Reading Mutations in a Minibinder Against a CBS Domain Protein

A phenylalanine set between two prolines marks a loop on the target, a CBS domain containing membrane protein from Actinoplanes sp. The binder is a 78-residue minibinder with two helices. All structures and outcomes here come from comparing computer predictions, not from measurement.

Target sequence: MHVEEIMTRPVRTVHPAATVERAAHTMATHDVTALPVVDATGTLVGMVSECDVLQHQLPATPTAPSRPATVAEIMSPFPITARPATDIAVVADTMLEGDVRSMPVVDRGTVVGIVSRRDVLRTLL

Starting binder: SKILEEYKEIYRAYFRAQARVYKGLKEKKYKLIREGAPKEIVKLIKKIEYYVNMILHIILEIMNEILDLLEALDELEN

Here is the predicted structure of the unmutated complex.
Amino acid sequence: MHVEEIMTRPVRTVHPAATVERAAHTMATHDVTALPVVDATGTLVGMVSECDVLQHQLPATPTAPSRPATVAEIMSPFPITARPATDIAVVADTMLEGDVRSMPVVDRGTVVGIVSRRDVLRTLL
Amino acid sequence: SKILEEYKEIYRAYFRAQARVYKGLKEKKYKLIREGAPKEIVKLIKKIEYYVNMILHIILEIMNEILDLLEALDELEN
């Protein structure tokens, strides 16, 4: 079974210049825990997760920033990805060994979906 | 090839180790931020985190290329 058979699509993405608050809103509105970060040229430049957002927003001491933080400032710039034809067993192993909860699915440079641990677990039910 | 299978398993172990380092760096970074560490200290750990994330990505690419090579070699033997 290939990851393209179980992945979430259409994929919701976020621009690296977007605010962390906007990324959080997008995650909540579309019920997703992670977003591929895609720039204006369509290039995948990172990955931002619900955990990244929550960890950013829980400082022990409040700071006084003059502007909102951007997605680029908190994202993982080298996302762990899968190809559409990647076997779901390989995806599951990558998630386990790499402690990765979501992976963008990339076809020839284009983000075509996202796969989560939940998507993989549904194939076992 | 037994040698390529061994290399794949070596890189898989390295991937796991680097993933642990990456997680630990992220946790340390957010702890430093919460404690109000100087911006220059936070900048240094962010730089290390950036390179560890890059290494993790590269290791996965190597593992994928080894898998592709193993499949291609199996086709030649048949």

Each candidate adds mutations to the template, the best binder so far, and they carry forward only if it becomes the new template. Mutated residues are always the binder's, and their contact partners the target's.

In helix 1, R12 forms salt bridges with target D93 and E97, R16 with E97, and K23 with D99. Is predicted binding diminished in R12K/R16E/K23R? Yes, greatly. No reliable pose emerges, perhaps because E16 faces an acidic patch with a like charge.

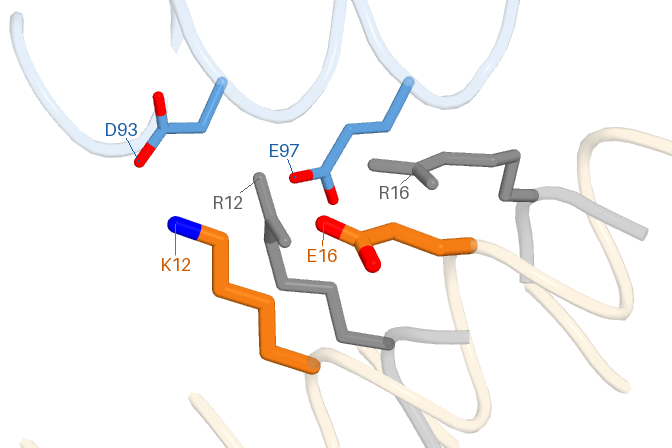
R12K and R16E near target D93 and E97, with old side chains gray, new ones orange and target residues blue. Only one of the repeated predictions is pictured each time, with dashes for its possible hydrogen bonds; some don't hold up in repeat predictions, and the text doesn't count them.

Y22 hydrogen-bonds to target S76, while in helix 2, Y50 rests against P77 and F78 and L56 grazes I80. Does Y22F/Y50L/L56M lose or gain predicted affinity? It loses a great deal. L50 keeps both partners and M56 meets I80, but F22 cannot hydrogen-bond. The missing hydroxyl or the smaller side chain at 50 may be responsible.

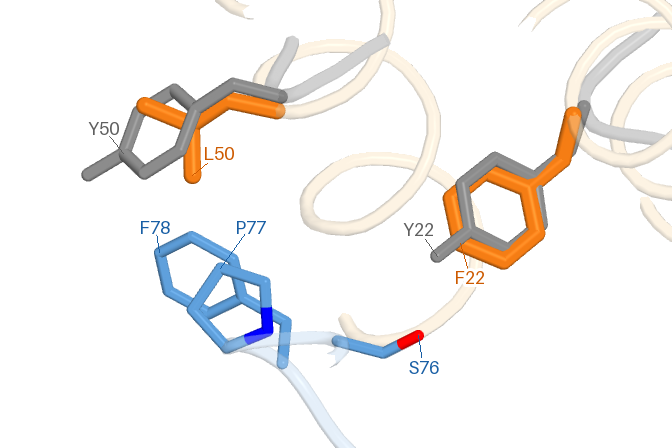
Y50L and Y22F near target S76, P77 and F78.

F15 lies against target I80, T94, E97 and G98, L60 touches I80, and N64 brushes R83. Up, down or flat: modelled binding after F15Y/L60Q/N64W? Flat. Y15 and Q60 hydrogen-bond to the backbones of T94 and T81, respectively, and W64 leans on R83. Y15 leaves I80, so gains and losses may cancel.

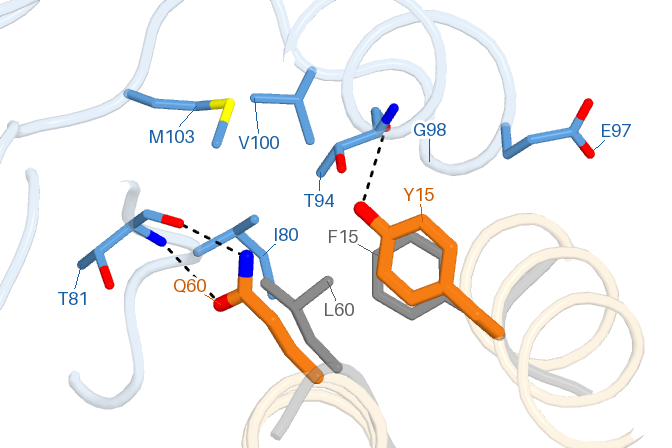
F15Y and L60Q near target I80, T81 and T94.

Y30 touches target Q55, M54 and H57 contact F78, and H57 also bonds to the P79 backbone. Does Y30N/M54R/H57F leave predicted binding intact? No, it severely impairs it. The binder has no dependable placement, so contacts cannot identify the cause.

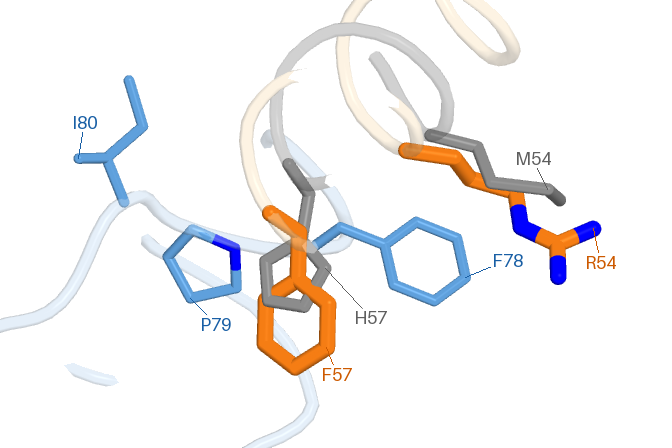
H57F and M54R near target F78, P79 and I80.

Neither Q18 in helix 1 nor I45 in helix 2 consistently touches the target. Is computed binding diminished in Q18F/I45A? No, it is enhanced, and this becomes the template. The new residues make no lasting contact either, leaving the gain unexplained.

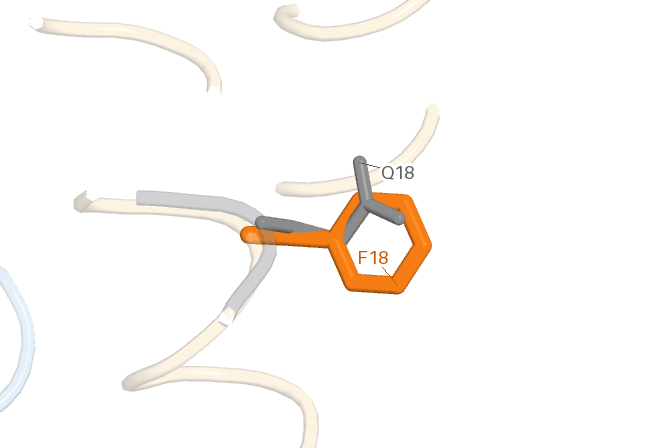
Q18F, with no target residue close enough to draw.

E27 has no regular partner, H57 sits against target F78, and L60 against I80. Does E27K/H57F/L60Q lose or gain predicted affinity? It gains, and takes over as template. K27 stays unpaired, F57 keeps F78, and Q60 retains I80 while bonding to the T81 backbone. An amide plausibly suits this strand, although L60Q also appeared in a neutral candidate.

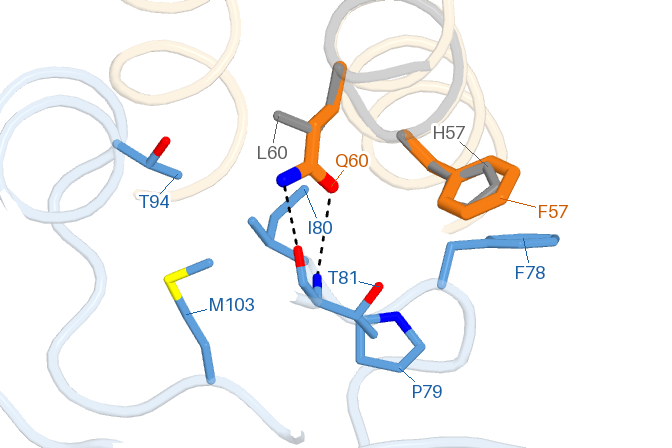
L60Q and H57F near target F78, I80 and T81.

F15 still nestles among target I80, T94, E97 and G98, N53 bonds to the F78 backbone, and L67 touches V90. Is modelled binding up, down or flat after F15R/N53D/L67T? Sharply down. R15 pairs with D93 but leaves I80, D53 loses the backbone bond, and T67 disengages. Salt bridges to target E97 and D99 also vanish, apparently outweighing the new one.

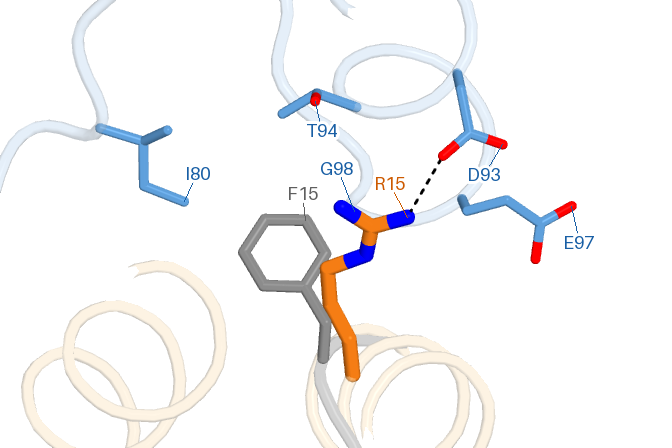
F15R near target I80, D93 and G98.

With F15 and N53 holding those same partners and K27 free, does F15K/K27Y/N53V leave predicted binding intact? No, it impairs it. The binder shifts, K15 reaches V90 and the T81 backbone, and Y27 bonds to D99. V53 touches F78 without a hydrogen bond. That loss, or a charge at 15 near nonpolar surface, could be the cost.

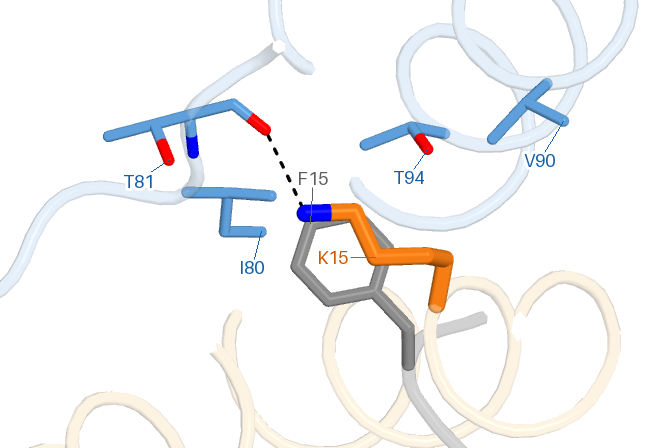
F15K near target I80, T81 and V90, with the old binder laid onto the new pose.

Y22 bonds to target S76, while N53 and M54 both engage F78. Is computed binding diminished in Y22F/N53K/M54E? Yes, greatly. In a shifted pose, K53 bonds to the P77 backbone and E54 stays on F78, but F22 only grazes G98. Both candidates with Y22F have fared badly, which implicates the hydroxyl without isolating it.

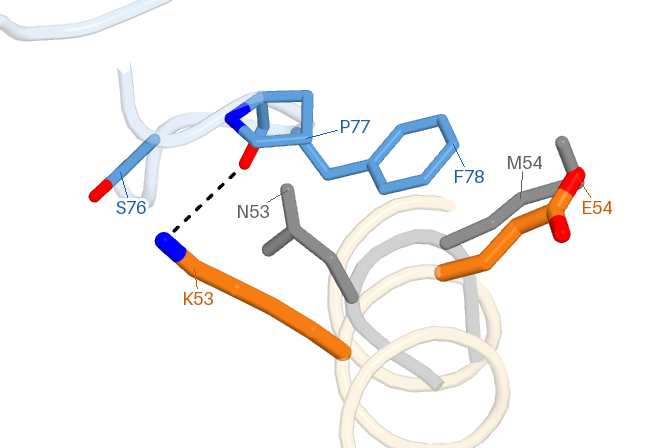
N53K and M54E near target S76, P77 and F78.

Y30 rests on target Q55 and H56, M54 on F78, and D68 pairs with R83. Does Y30N/M54R/D68E lose or gain predicted affinity? It loses. N30 bonds to Q55 but leaves H56, R54 remains on F78, and E68 preserves the salt bridge. Removing a ring at 30 or placing a charge beside F78 may hurt.

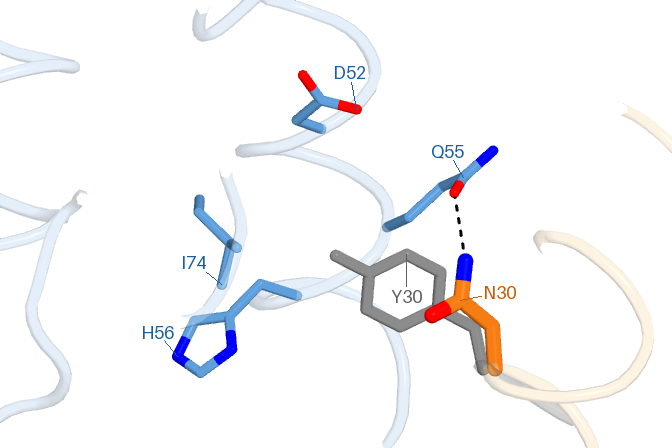
Y30N near target D52, Q55, H56 and I74.

L32 has no stable partner, L56 skims target I80, and D68 pairs with R83. Up, down or flat: modelled binding after L32A/L56A/D68Q? Up, giving a new template. Neither alanine holds a contact, and Q68 merely brushes R83. The binder shifts, bringing its Y11 onto target V90 and its R12 away from E97 toward A89. Smaller side chains may permit a better seating.

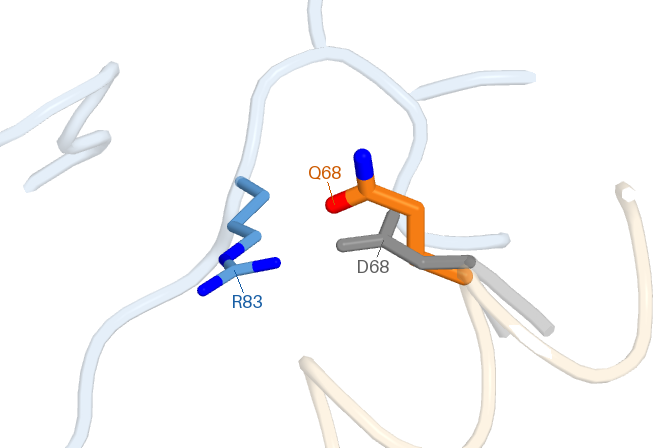
D68Q near target R83, with the old binder laid onto the new pose.

Now F15 touches target I80 and V90, E61 pairs with R83, and A72 is unengaged. Does F15L/E61Q/A72E leave predicted binding intact? Yes, and it improves it, so these mutations join the template. L15 only skims I80, V90 and T94, Q61 bonds to T81, and E72 stays free. Binder F57 gains target L44 and T81, suggesting that helix 2 settles more snugly.

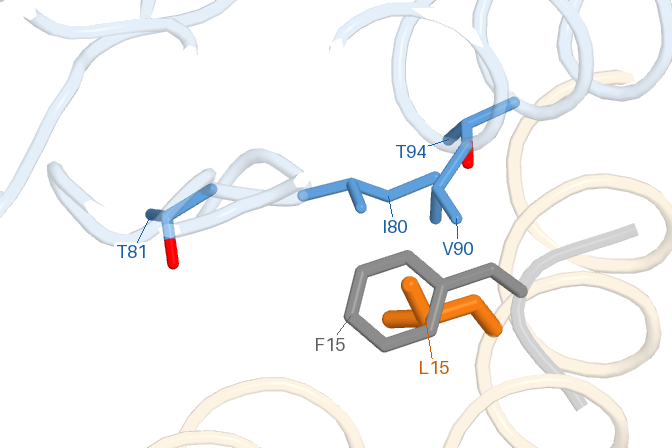
F15L near target I80, T81, V90 and T94.

F18 now meets target I80, Y30 touches Q55 and bonds to D52 and the I74 backbone, and I33 lacks a regular partner. Is computed binding diminished in F18W/Y30F/I33L? No, it is about the same, and the template stands. W18 adds P79, F30 keeps only Q55, and L33 remains free. Either Y30's bonds matter little or the larger ring at 18 compensates.

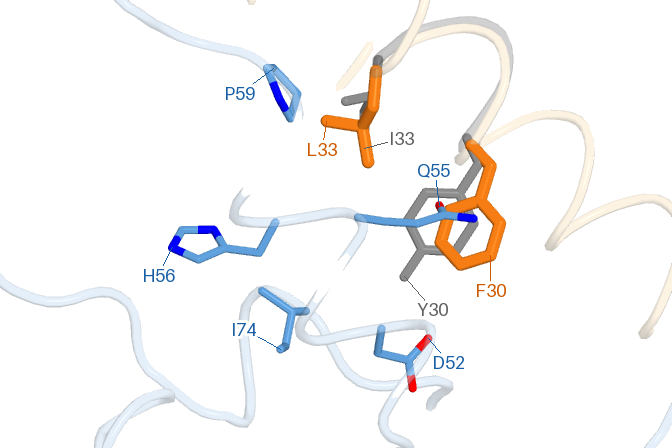
Y30F and I33L near target D52, Q55 and I74.

R20 pairs with target E97, Y22 lies among S76, P79, I80 and V100, and E49 touches P77. Does R20T/Y22N/E49N lose or gain predicted affinity? It loses heavily. T20 holds E97 by a hydrogen bond alone, N49 scarcely reaches P77, and N22 disengages. Losing the well-surrounded ring is a likely cause.

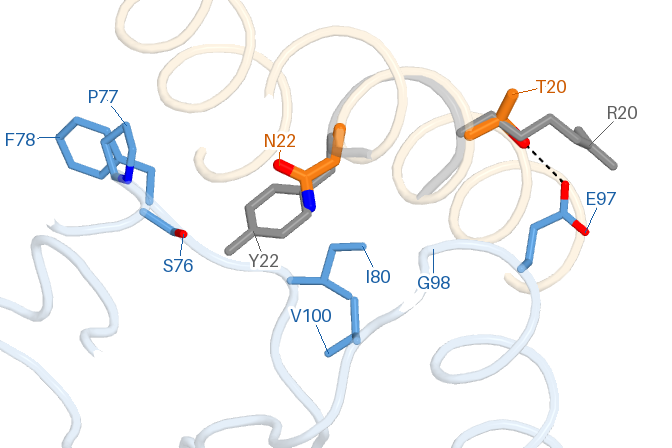
Y22N and R20T near target S76, I80, E97 and V100.

R20 forms its salt bridge with target E97, while Q60 bonds to both backbone and side chain of T81. Is modelled binding up, down or flat after R20E/Q60K? Far down, with no trustworthy pose. E20 probably repels E97, and lysine cannot both donate and accept hydrogen bonds as glutamine does.

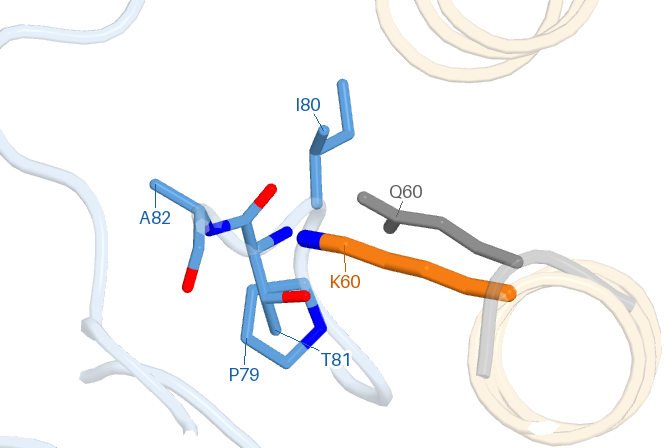
Q60K near target I80 and T81, with the candidate laid onto the template's pose.

Y50 covers target P77 and F78, and Q60 and Q61 both bond to T81. Does Y50L/Q60H/Q61Y leave predicted binding intact? No, it badly impairs it. No convincing complex forms, possibly because rigid rings cannot reproduce the glutamines' bonds. Y50L, present in an earlier steep loss, is also suspect.

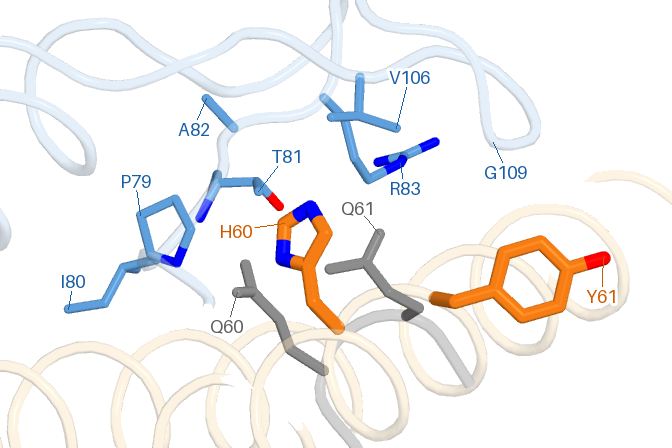
Q60H and Q61Y near target T81 and R83, with the candidate laid onto the template's pose.

R16 and R20 pair with target D93 and E97, respectively, and F57 contacts L44, F78 and T81. Is computed binding diminished in R16E/R20K/F57E? Yes, drastically. The pose is too uncertain to read, but glutamate would be expected to suit neither the acidic helix nor the largely nonpolar patch.

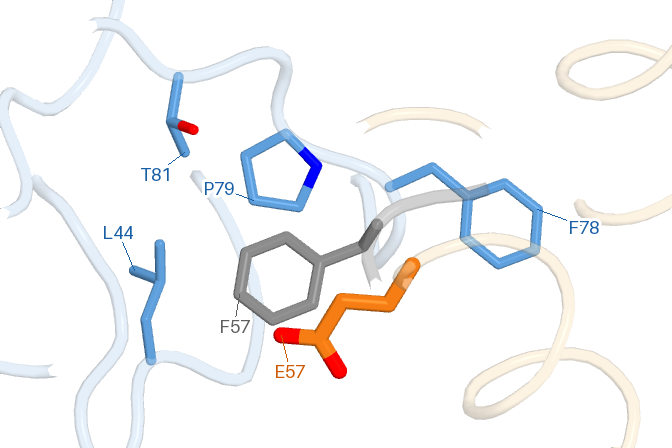
F57E near target L44, F78, P79 and T81.

A19 sits against target E97, and N53 bonds to the P77 backbone. Does A19V/N53Q lose or gain predicted affinity? It loses a great deal. V19 adds I80 and G98, while Q53 touches F78 without the backbone bond. Binder Y22 loses P79, I80 and V100, suggesting that the added bulk displaces it.

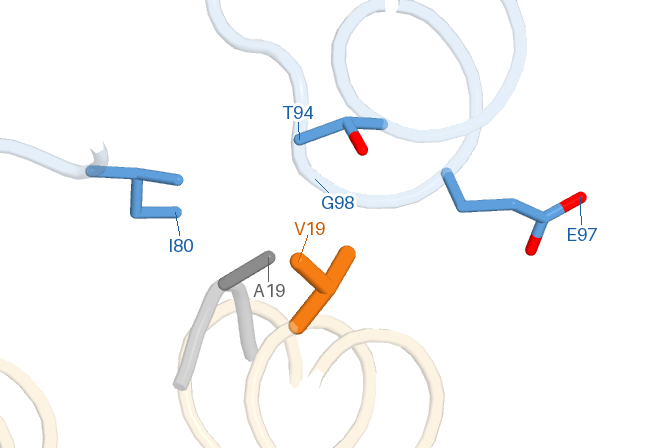
A19V near target I80, T94, E97 and G98.

The best design overall is the last template, F15L/Q18F/E27K/L32A/I45A/L56A/H57F/L60Q/E61Q/D68Q/A72E. It has a confidently modelled interface and is predicted to bind far better than the starting binder.

Final binder: SKILEEYKEIYRAYLRAFARVYKGLKKKKYKAIREGAPKEIVKLAKKIEYYVNMIAFIIQQIMNEILQLLEELDELEN

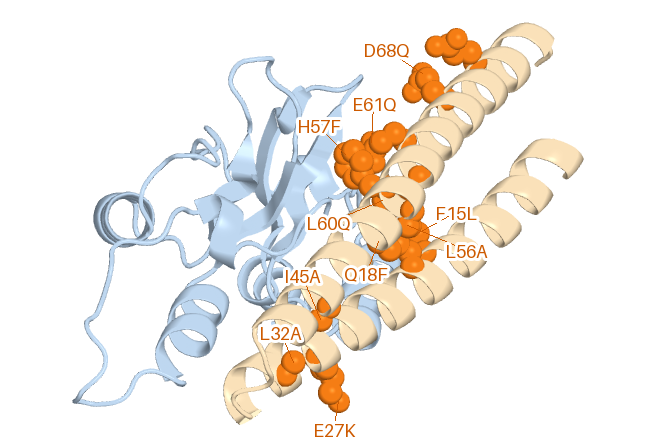
The final complex, with the target pale blue, the binder pale orange and side chains that differ from the start as orange spheres.

Because mutations came in groups, preferences at single positions remain inferences. On binder helix 1, the predictions favor arginines at 16 and 20 facing target D93 and E97, an aromatic ring at 18 against I80, and a small residue at 19. They favor tyrosine at 22 among S76, P79, I80 and V100, and a ring at 30 beside Q55.

On helix 2, they favor Y50, M54 and F57 around target F78, asparagine at 53 for the loop backbone, and glutamines at 60 and 61 for T81. Alanine at 56 is acceptable, and the salt bridge from 68 appears dispensable. They disfavor acids facing the acidic helix, charges at 15, 54 or 57, extra bulk at 19, and replacing binder Y22, Y50, N53 or Q60.